# Designing a nanobody against a Myroides sensor histidine kinase

The target is a sensor histidine kinase from Myroides, possibly a single domain of it: MIEDLLALQKNQWNTEFLLDYENTVDLEDLPALDKVNTYFIIREAIQNVNKYSQASICKVSFTKEKKNVVIKIKDNGVGFDEGSSRDGMGLHNMNERAIALHSELIIYSKKGMGTELMFKIKIK

The binder starts as this nanobody, numbered sequentially along its chain: EVQLQASGGGLVQAGGSLRLSCAASRSISTFLSDGWYRQAPGKQRELVASINYKGNTNYPDSVKGRFAISRDNAENTVYLQMNSLKPEDTAVYYCNTLDRSWRHFWGQGTQVTVSS

The predicted pose of the binder on its target:
Amino acid sequence: MIEDLLALQKNQWNTEFLLDYENTVDLEDLPALDKVNTYFIIREAIQNVNKYSQASICKVSFTKEKKNVVIKIKDNGVGFDEGSSRDGMGLHNMNERAIALHSELIIYSKKGMGTELMFKIKIK
Amino acid sequence: EVQLQASGGGLVQAGGSLRLSCAASRSISTFLSDGWYRQAPGKQRELVASINYKGNTNYPDSVKGRFAISRDNAENTVYLQMNSLKPEDTAVYYCNTLDRSWRHFWGQGTQVTVSS
């Protein structure tokens, strides 16, 4: 599913989308609602890359940390300084979905350095 | 652990050309992306050209058609050809690379000054 999402992306910047899925990550036992919330956070983050980043590379990664899977969406685009208004980026909706996952949406961005969006999912 | 050395800056009259070079201490063929950025006094650093590992290039509208980024894998060098230079292109130019581990490496800047 995520592979198909990434394969369909096209934008004026010709961004290359990479998937880095660690072999030990297994999300099959996640509740259906957690899978949906995860998918839509990733999709919204990718839409922001397409619309705003001007990035040449975007990487979506899934990494296992004990009982968590850490998901990162990173781009090497223009970035933005913390505290800037970011209307239209869907941050409210992504935050609500992260809360439903019992997680926190963490964004690191710096003008000229790109953007990283990160959240965690608990697994059993 | 990657060192980048930018060169080729200087003073040029409007309408002129310059070619910037960014020599890397390691093979550039293994990097995800290379780019050129510029920063004018009192302004924020901005992207002026990028090229990813598949050869896709990108430019902001302000330089599109005038600037061209390229790579020479044999020389481990990334170039920025700048044509039809304008006074507003005056800035310090920096090269940047992104490796497979998502680490950014920056060169020292090279000054480009375009006189009217």
């Amino acid at each position: 599913m995520i592979e198909d999402l990434l394969a369909l992306q096209k934008n004026q910047w010709n961004t290359e989308f990479l998937l880095d899925y660690e072999n030990t990550v297994d999300l099959e036992d996640l509740p259906a609602l957690d899978k949906v919330n995860t998918y839509f956070i990733i999709r919204e983050a990718i839409q922001n890359v397409n619309k705003y980043s001007q990035a040449s590379i975007c990487k979506v990664s899934f990494t296992k940390e004990k009982k968590n899977v850490v998901i990162k969406i990173k781009d090497n685009g223009v970035g933005f300084d913390e505290g800037s208004s970011r209307d239209g980026m869907g941050l409210h909706n992504m935050n609500e979905r992260a809360i439903a996952l019992h997680s926190e949406l963490i964004i690191y961005s710096k003008k000229g350095m790109g953007t990283e969006l990160m959240f965690k999912i608990k697994i059993k | 652990e990657v060192q980048l050395q930018a060169s080729g800056g200087g003073l040029v009259q409007a309408g002129g050309s310059l070619r910037l070079s960014c020599a890397a201490s390691r093979s550039i063929s293994t990097f995800l992306s290379d780019g050129w950025y510029r920063q004018a006094p009192g302004k924020q650093r901005e992207l002026v050209a990028s090229i990813n590992y598949k050869g896709n290039t990108n430019y902001p509208d302000s330089v599109k058609g005038r600037f061209a980024i390229s790579r020479d894998n044999a020389e481990n060098t990334v170039y920025l050809q700048m044509n039809s230079l304008k006074p507003e292109d005056t800035a310090v130019y920096y090269c940047n690379t992104l490796d497979r581990s998502w680490r950014h490496f920056w060169g020292q800047g090279t000054q480009v000054t375009v006189s009217s």

All structures and effects here are computed by comparing predicted interfaces, and none is measured.

## The CDR loops and the target's strands

Round 1 tries Y53T+T57D. In CDR2, Y53 hydrogen-bonds to the target's E16 and lies against E16, L18 and I57, while binder T57 grazes target N14. Swap in the pair and the binder is predicted to bind just like the template, which stays the starting design. T53 gives up the ring's packing but hydrogen-bonds to E16, and binder K54 loses its salt bridge there. New contacts from binder N52 to target N14 and S56 may compensate.

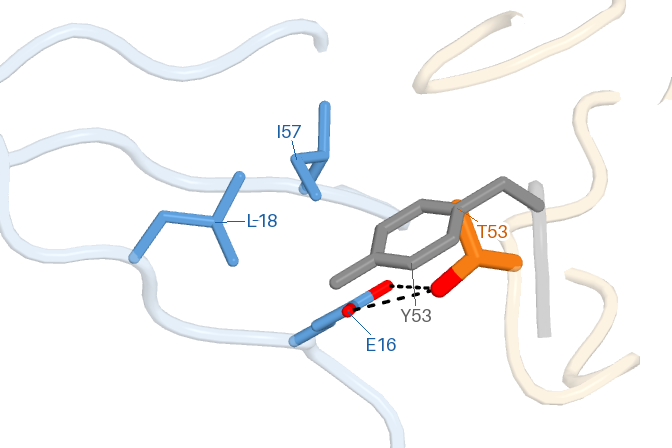
Y53T near target E16, L18 and I57, with the old side chain gray, the new one orange and target residues blue. These views use one predicted model apiece and draw its polar contacts as dashes; some don't hold up in repeat predictions, and the text doesn't count them.

Round 2 tests T30S+W102F. T30 in CDR1 has no steady partner, whereas W102 in CDR3 spreads across the target's I57, K59, K74, D75 and N76. When both are introduced, the predicted complex is far weaker, and the binder cannot be placed reliably. Shrinking such a well-connected ring is the likelier cause, though this pair cannot establish that.

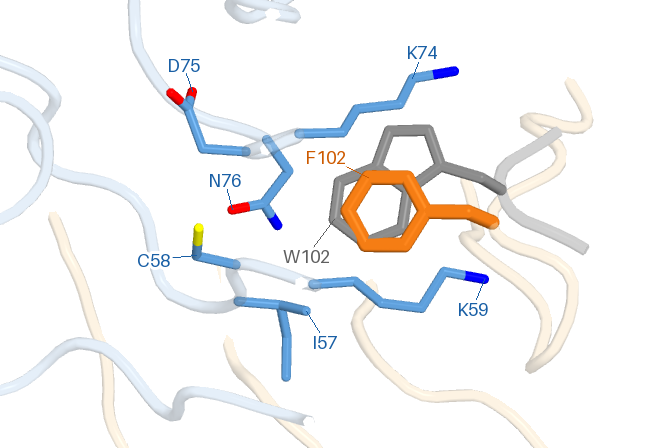
W102F with target I57, K59, K74 and N76.

Round 3 combines S33A+R100Y+W102F. Binder S33 hydrogen-bonds to target S56, R100 has no lasting contact, and W102 covers the patch around target K59 and K74. If these are introduced, the predicted verdict is impairment. The placement is again uncertain, and the shared W102F is a suspect.

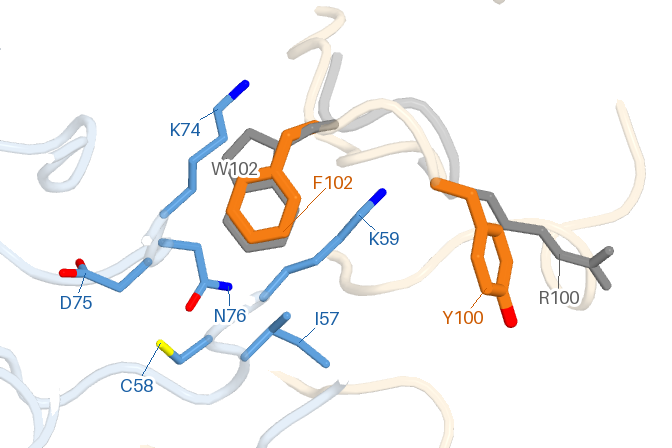
W102F and R100Y, with target I57, K59 and K74.

Round 4 makes L32I+Y53F+R100Y. Binder L32 rests on target I57, Y53 meets target E16, L18 and I57, and R100 is unengaged. For this variant, we'd expect binding on par with the template's, so it is not kept. F53 preserves the ring's packing without the hydrogen bond, suggesting the hydroxyl is dispensable. I32 and Y100 both reach target L18, but lost contacts with target W13, N76 and M113 may offset that.

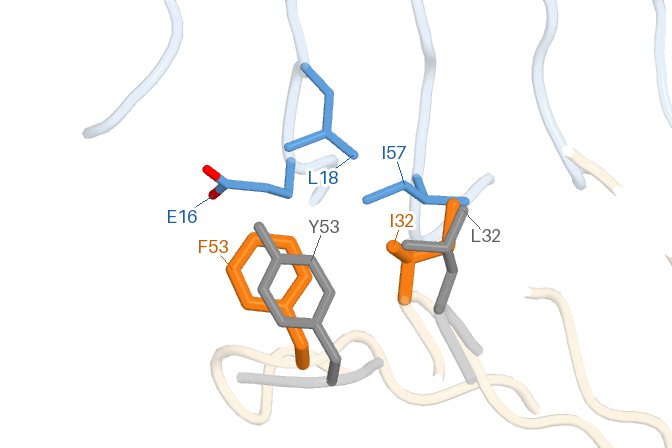
Y53F and L32I beside target E16, L18 and I57.

Round 5 makes W102N alone, replacing the ring that spans target I57, K59 and K74 to N76. Swap it in and the binder ends up far weaker in the prediction, with no dependable docking position. A small amide probably cannot replace the broad surface that tryptophan offers to isoleucine and the hydrocarbon stems of lysines.

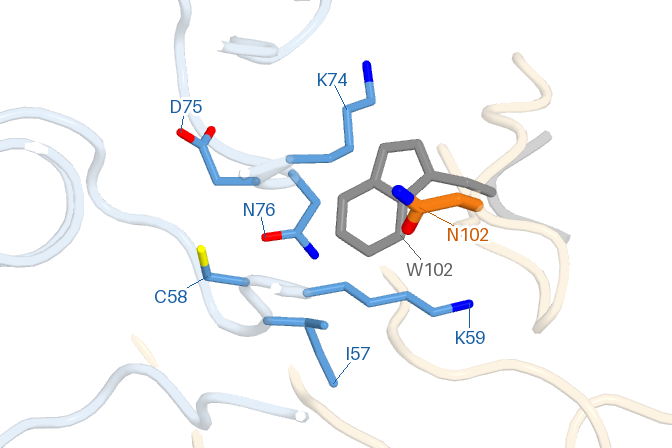
W102N with target I57, K59, K74 and N76.

Round 6 tries K54R+N58I+W102Y. Binder K54 forms a salt bridge with target E16, N58 leans on target W13, and W102 covers its usual patch. When these are introduced, the modelled complex is far weaker and its geometry unresolved. Tyrosine may be a poor substitute for tryptophan, but the CDR2 changes could also contribute.

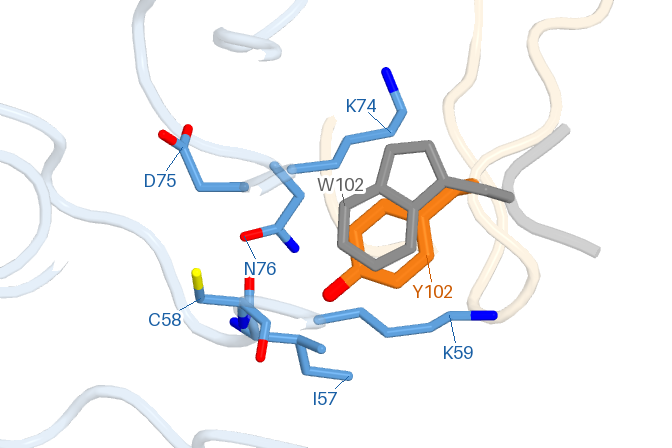
W102Y with target I57, K59, K74 and N76.

## Around target S56, I57 and N76

Round 7 tests S33A alone, removing the hydroxyl that hydrogen-bonds to target S56. If it is introduced, the predicted verdict is improvement, and this design becomes the template. A33 only brushes target S56, I57 and N76, and binder W102 loses touch with N76, so the contacts do not explain the gain. Perhaps a methyl group is cheaper to bury beside I57 than a hydroxyl, which must shed its water.

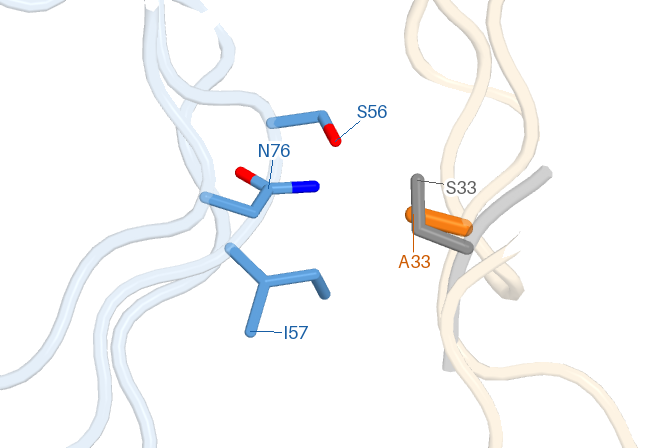
S33A among target S56, I57 and N76.

Round 8 combines N56S+L98F+W102E. Binder N56 touches target N14, L98 sits against target N76, and W102 lies over target I57, K59, K74 and D75. For this variant, we'd expect weaker binding than the template's. E102 forms salt bridges with target K59 and K72 but leaves I57 and D75. F98 reaches target I57 and K74 as well as N76, while binder S56 loses its partner and N52 its hydrogen bond. Exposed charge pairs may not repay these losses.

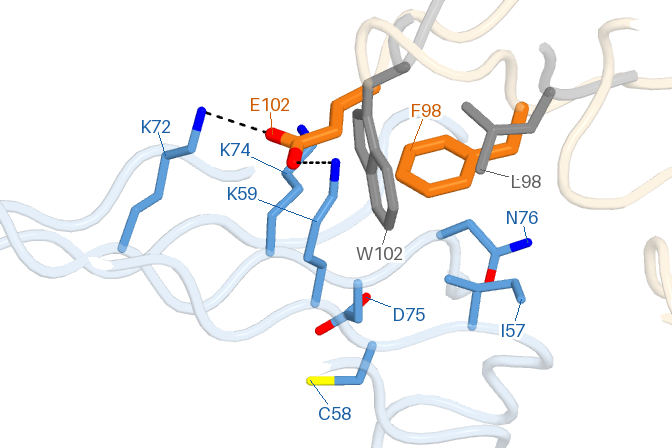
W102E and L98F, with target I57, K59, K72, K74 and N76.

Round 9 makes Y53R+N56Q, where binder Y53 contacts target E16, L18 and I57 and binder N56 touches target N14. Swap in both and the result is a weaker predicted binder. Q56 stays against N14. R53 pairs with E16 but abandons L18 and I57, and binder K54 loses its own bridge to E16, so the arginine seems only to relocate a charge pair.

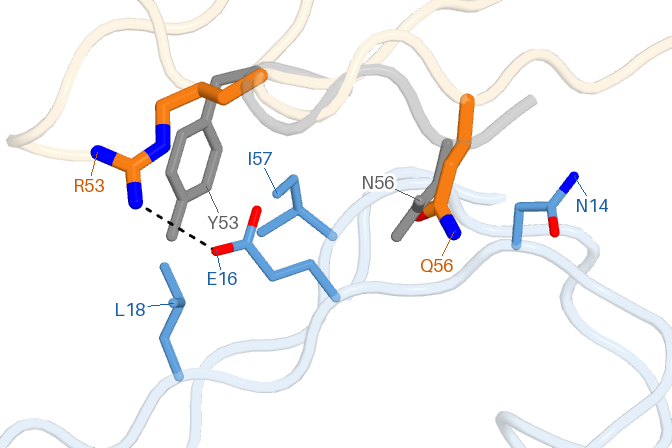
Y53R and N56Q near target N14, E16, L18 and I57.

Round 10 isolates W102F, changing the ring over target I57, K59, K74 and D75. When it is introduced, the complex is predicted to be weaker. F102 touches the same residues, so the smaller ring probably covers them less fully. Framework Q44 also loses a hydrogen bond to target K111.

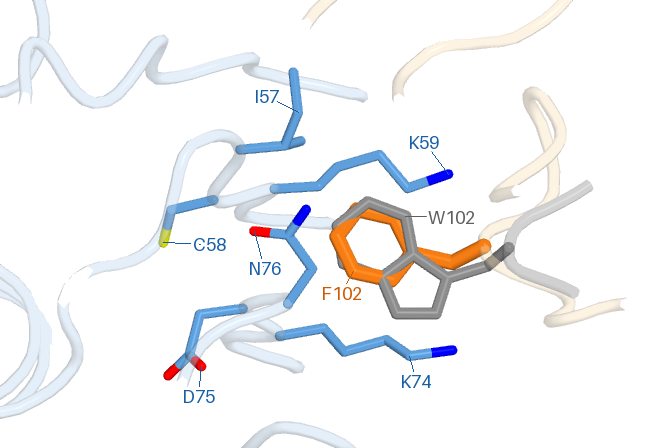
W102F alongside target I57, K59, K74 and D75.

Round 11 tries A33G, at the binder residue lightly touching target S56, I57 and N76. If it is introduced, the predicted verdict is severe impairment, with no trustworthy placement. Glycine may leave a gap or loosen CDR1, so even a lightly contacting methyl appears to matter.

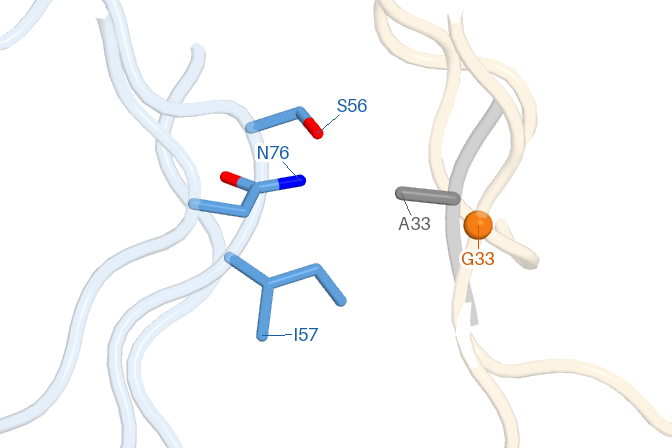
A33G among target S56, I57 and N76.

Round 12 tests L32I+L98Y, altering the binder leucines that rest on target I57 and N76, respectively. For this variant, we'd expect far weaker binding than the template's, and no clear complex emerges. L32I was tolerated within round 4, which points suspicion at L98Y.

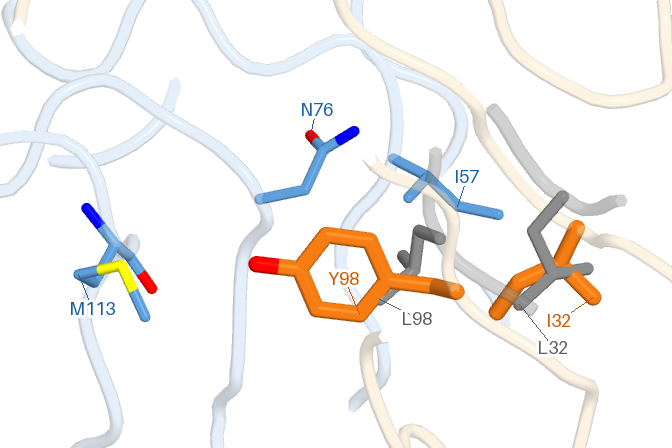
L98Y and L32I, with target I57, N76 and M113.

Round 13 combines L32W+N58D+L98M. The same leucines meet target I57 and N76, and binder N58 skims target W13. Swap in all three and the binder ends up far weaker by prediction, without a settled position. Crowding by W32, the new charge or the more flexible methionine could each be responsible.

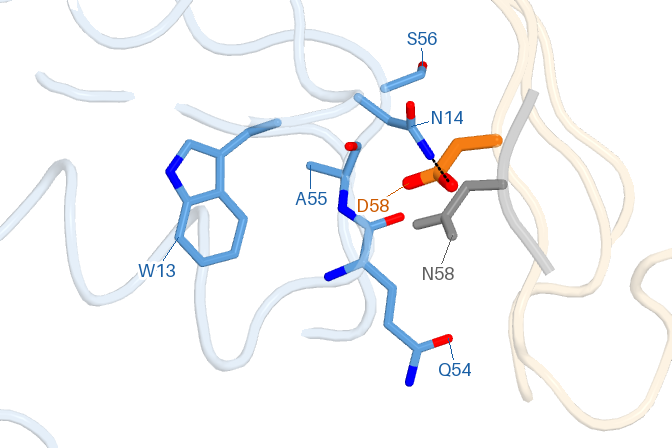
N58D near target W13, N14, Q54, A55 and S56.

Round 14 makes L98Y alone, at the binder's CDR3 contact with target N76. When it is introduced, the modelled complex is far weaker and cannot be reliably assembled. This change is thus enough to account for round 12. Phenylalanine still docked in round 8, albeit in a weaker design, so tyrosine's added length and polar tip may be hard to accommodate.

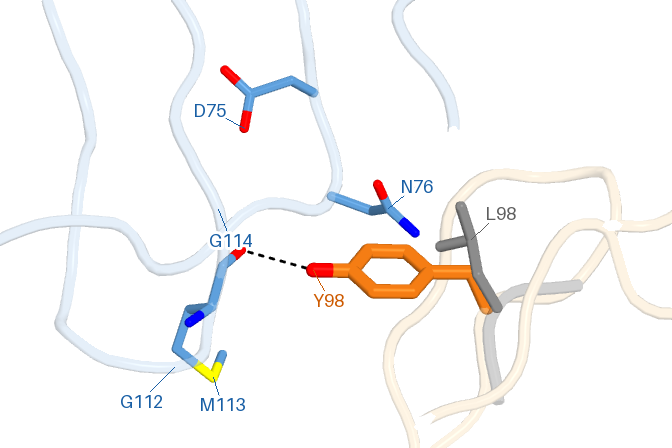
L98Y beside target D75, N76 and M113.

## CDR1 and the CDR2 face

Round 15 tries L32V+S50T. Binder L32 lies on target I57, and S50 makes only glancing contact with target S56. If these are introduced, the predicted verdict is a large improvement, and this becomes the template. V32 touches target L18 as well as I57, while T50 nestles against S56 and hydrogen-bonds to both S56 and N76. Binder L47 gains target G77 and N58 gains target Q54 and A55, although Q44 leaves target K111. The compact, branched side chains may let this face seat more closely, but neither can be credited alone.

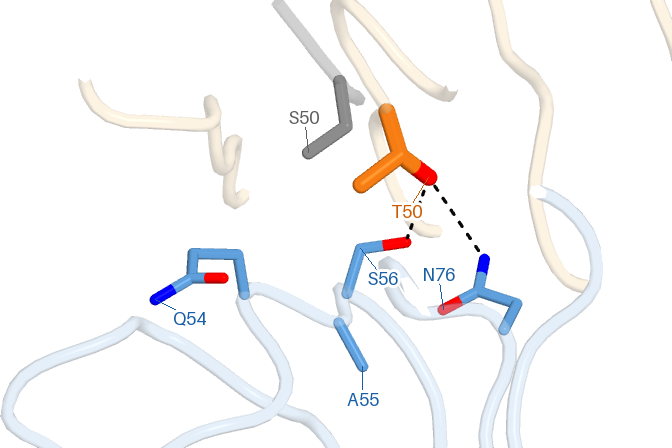
S50T with target Q54, A55, S56 and N76.

Round 16 tests T30S alone, at a binder position with no steady target contact. For this variant, we'd expect binding on par with the template's, and it is set aside. S30 is equally unengaged, which supports W102F as the cause in round 2.

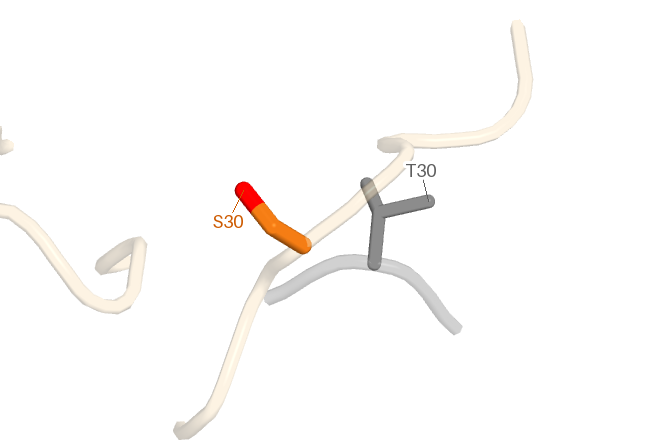
T30S, with no target residue close enough to be drawn.

Round 17 makes A33M, where the binder's alanine now sits against target I57. Swap it in and the binder is predicted to be far weaker, with its docking left uncertain. Methionine probably overfills a space that suits a single methyl group.

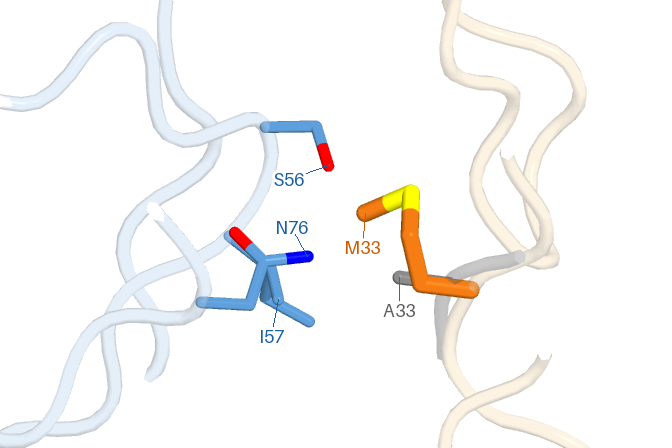
A33M among target S56, I57 and N76.

Round 18 combines T30S+D34I+Y53F. Binder T30 and D34 lack steady partners, while Y53 hydrogen-bonds to target E16 and lies across E16, L18 and I57. When these are introduced, the predicted complex is tighter, and this becomes the template. F53 keeps the packing without the hydrogen bond, and neither S30 nor I34 engages the target, so the contacts leave the gain unexplained. T30S alone was neutral, which hints at a more nonpolar ring or an indirect effect of D34I on the loop.

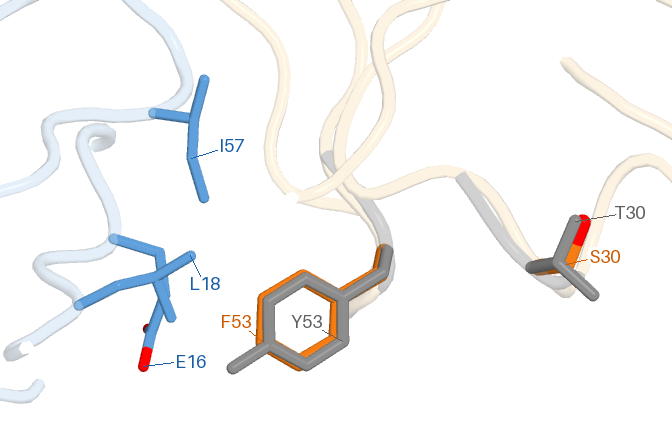
Y53F and T30S, with target E16, L18 and I57.

## The whole interface

The best design carries T30S+L32V+S33A+D34I+S50T+Y53F. It has a confidently modelled interface and is predicted to bind far better than the start.

Its sequence is: EVQLQASGGGLVQAGGSLRLSCAASRSISSFVAIGWYRQAPGKQRELVATINFKGNTNYPDSVKGRFAISRDNAENTVYLQMNSLKPEDTAVYYCNTLDRSWRHFWGQGTQVTVSS

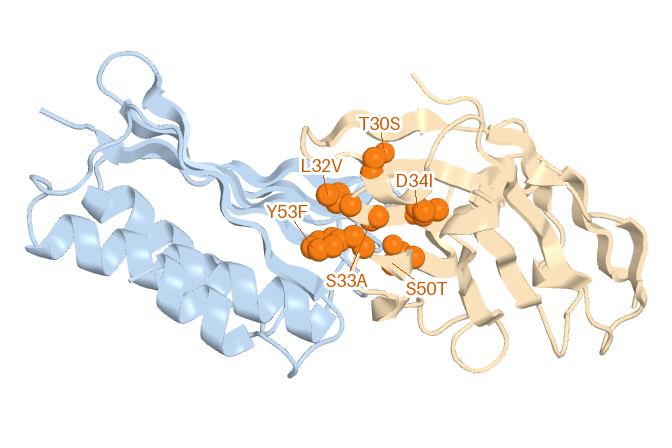
The final complex, with the target pale blue, the binder pale orange and side chains that differ from the start as orange spheres.

The predictions favor nonpolar cover for the target's L18 and I57: a compact valine at binder position 32, alanine at 33 and phenylalanine at 53. They favor tryptophan at 102, spanning target I57 to K59 and K74 to N76, and keeping leucine at 98.

Polar contacts surround this core. Binder T50 hydrogen-bonds to target S56 and N76, and binder N52, T57 and N58 bond to the target backbone at S56, N14 and A55. Binder K54 and R100 pair with target E16 and D20, while H104 and W106 rest on target M113. These contacts are worth preserving, though none was tested individually.

The predictions argue against replacing the binder's W102, even with a smaller aromatic ring, against glycine or methionine at 33, and against tyrosine at 98. Designs that traded ring packing for a salt bridge also fared worse, so a well-fitted nonpolar surface appears to suit this site better than added charge.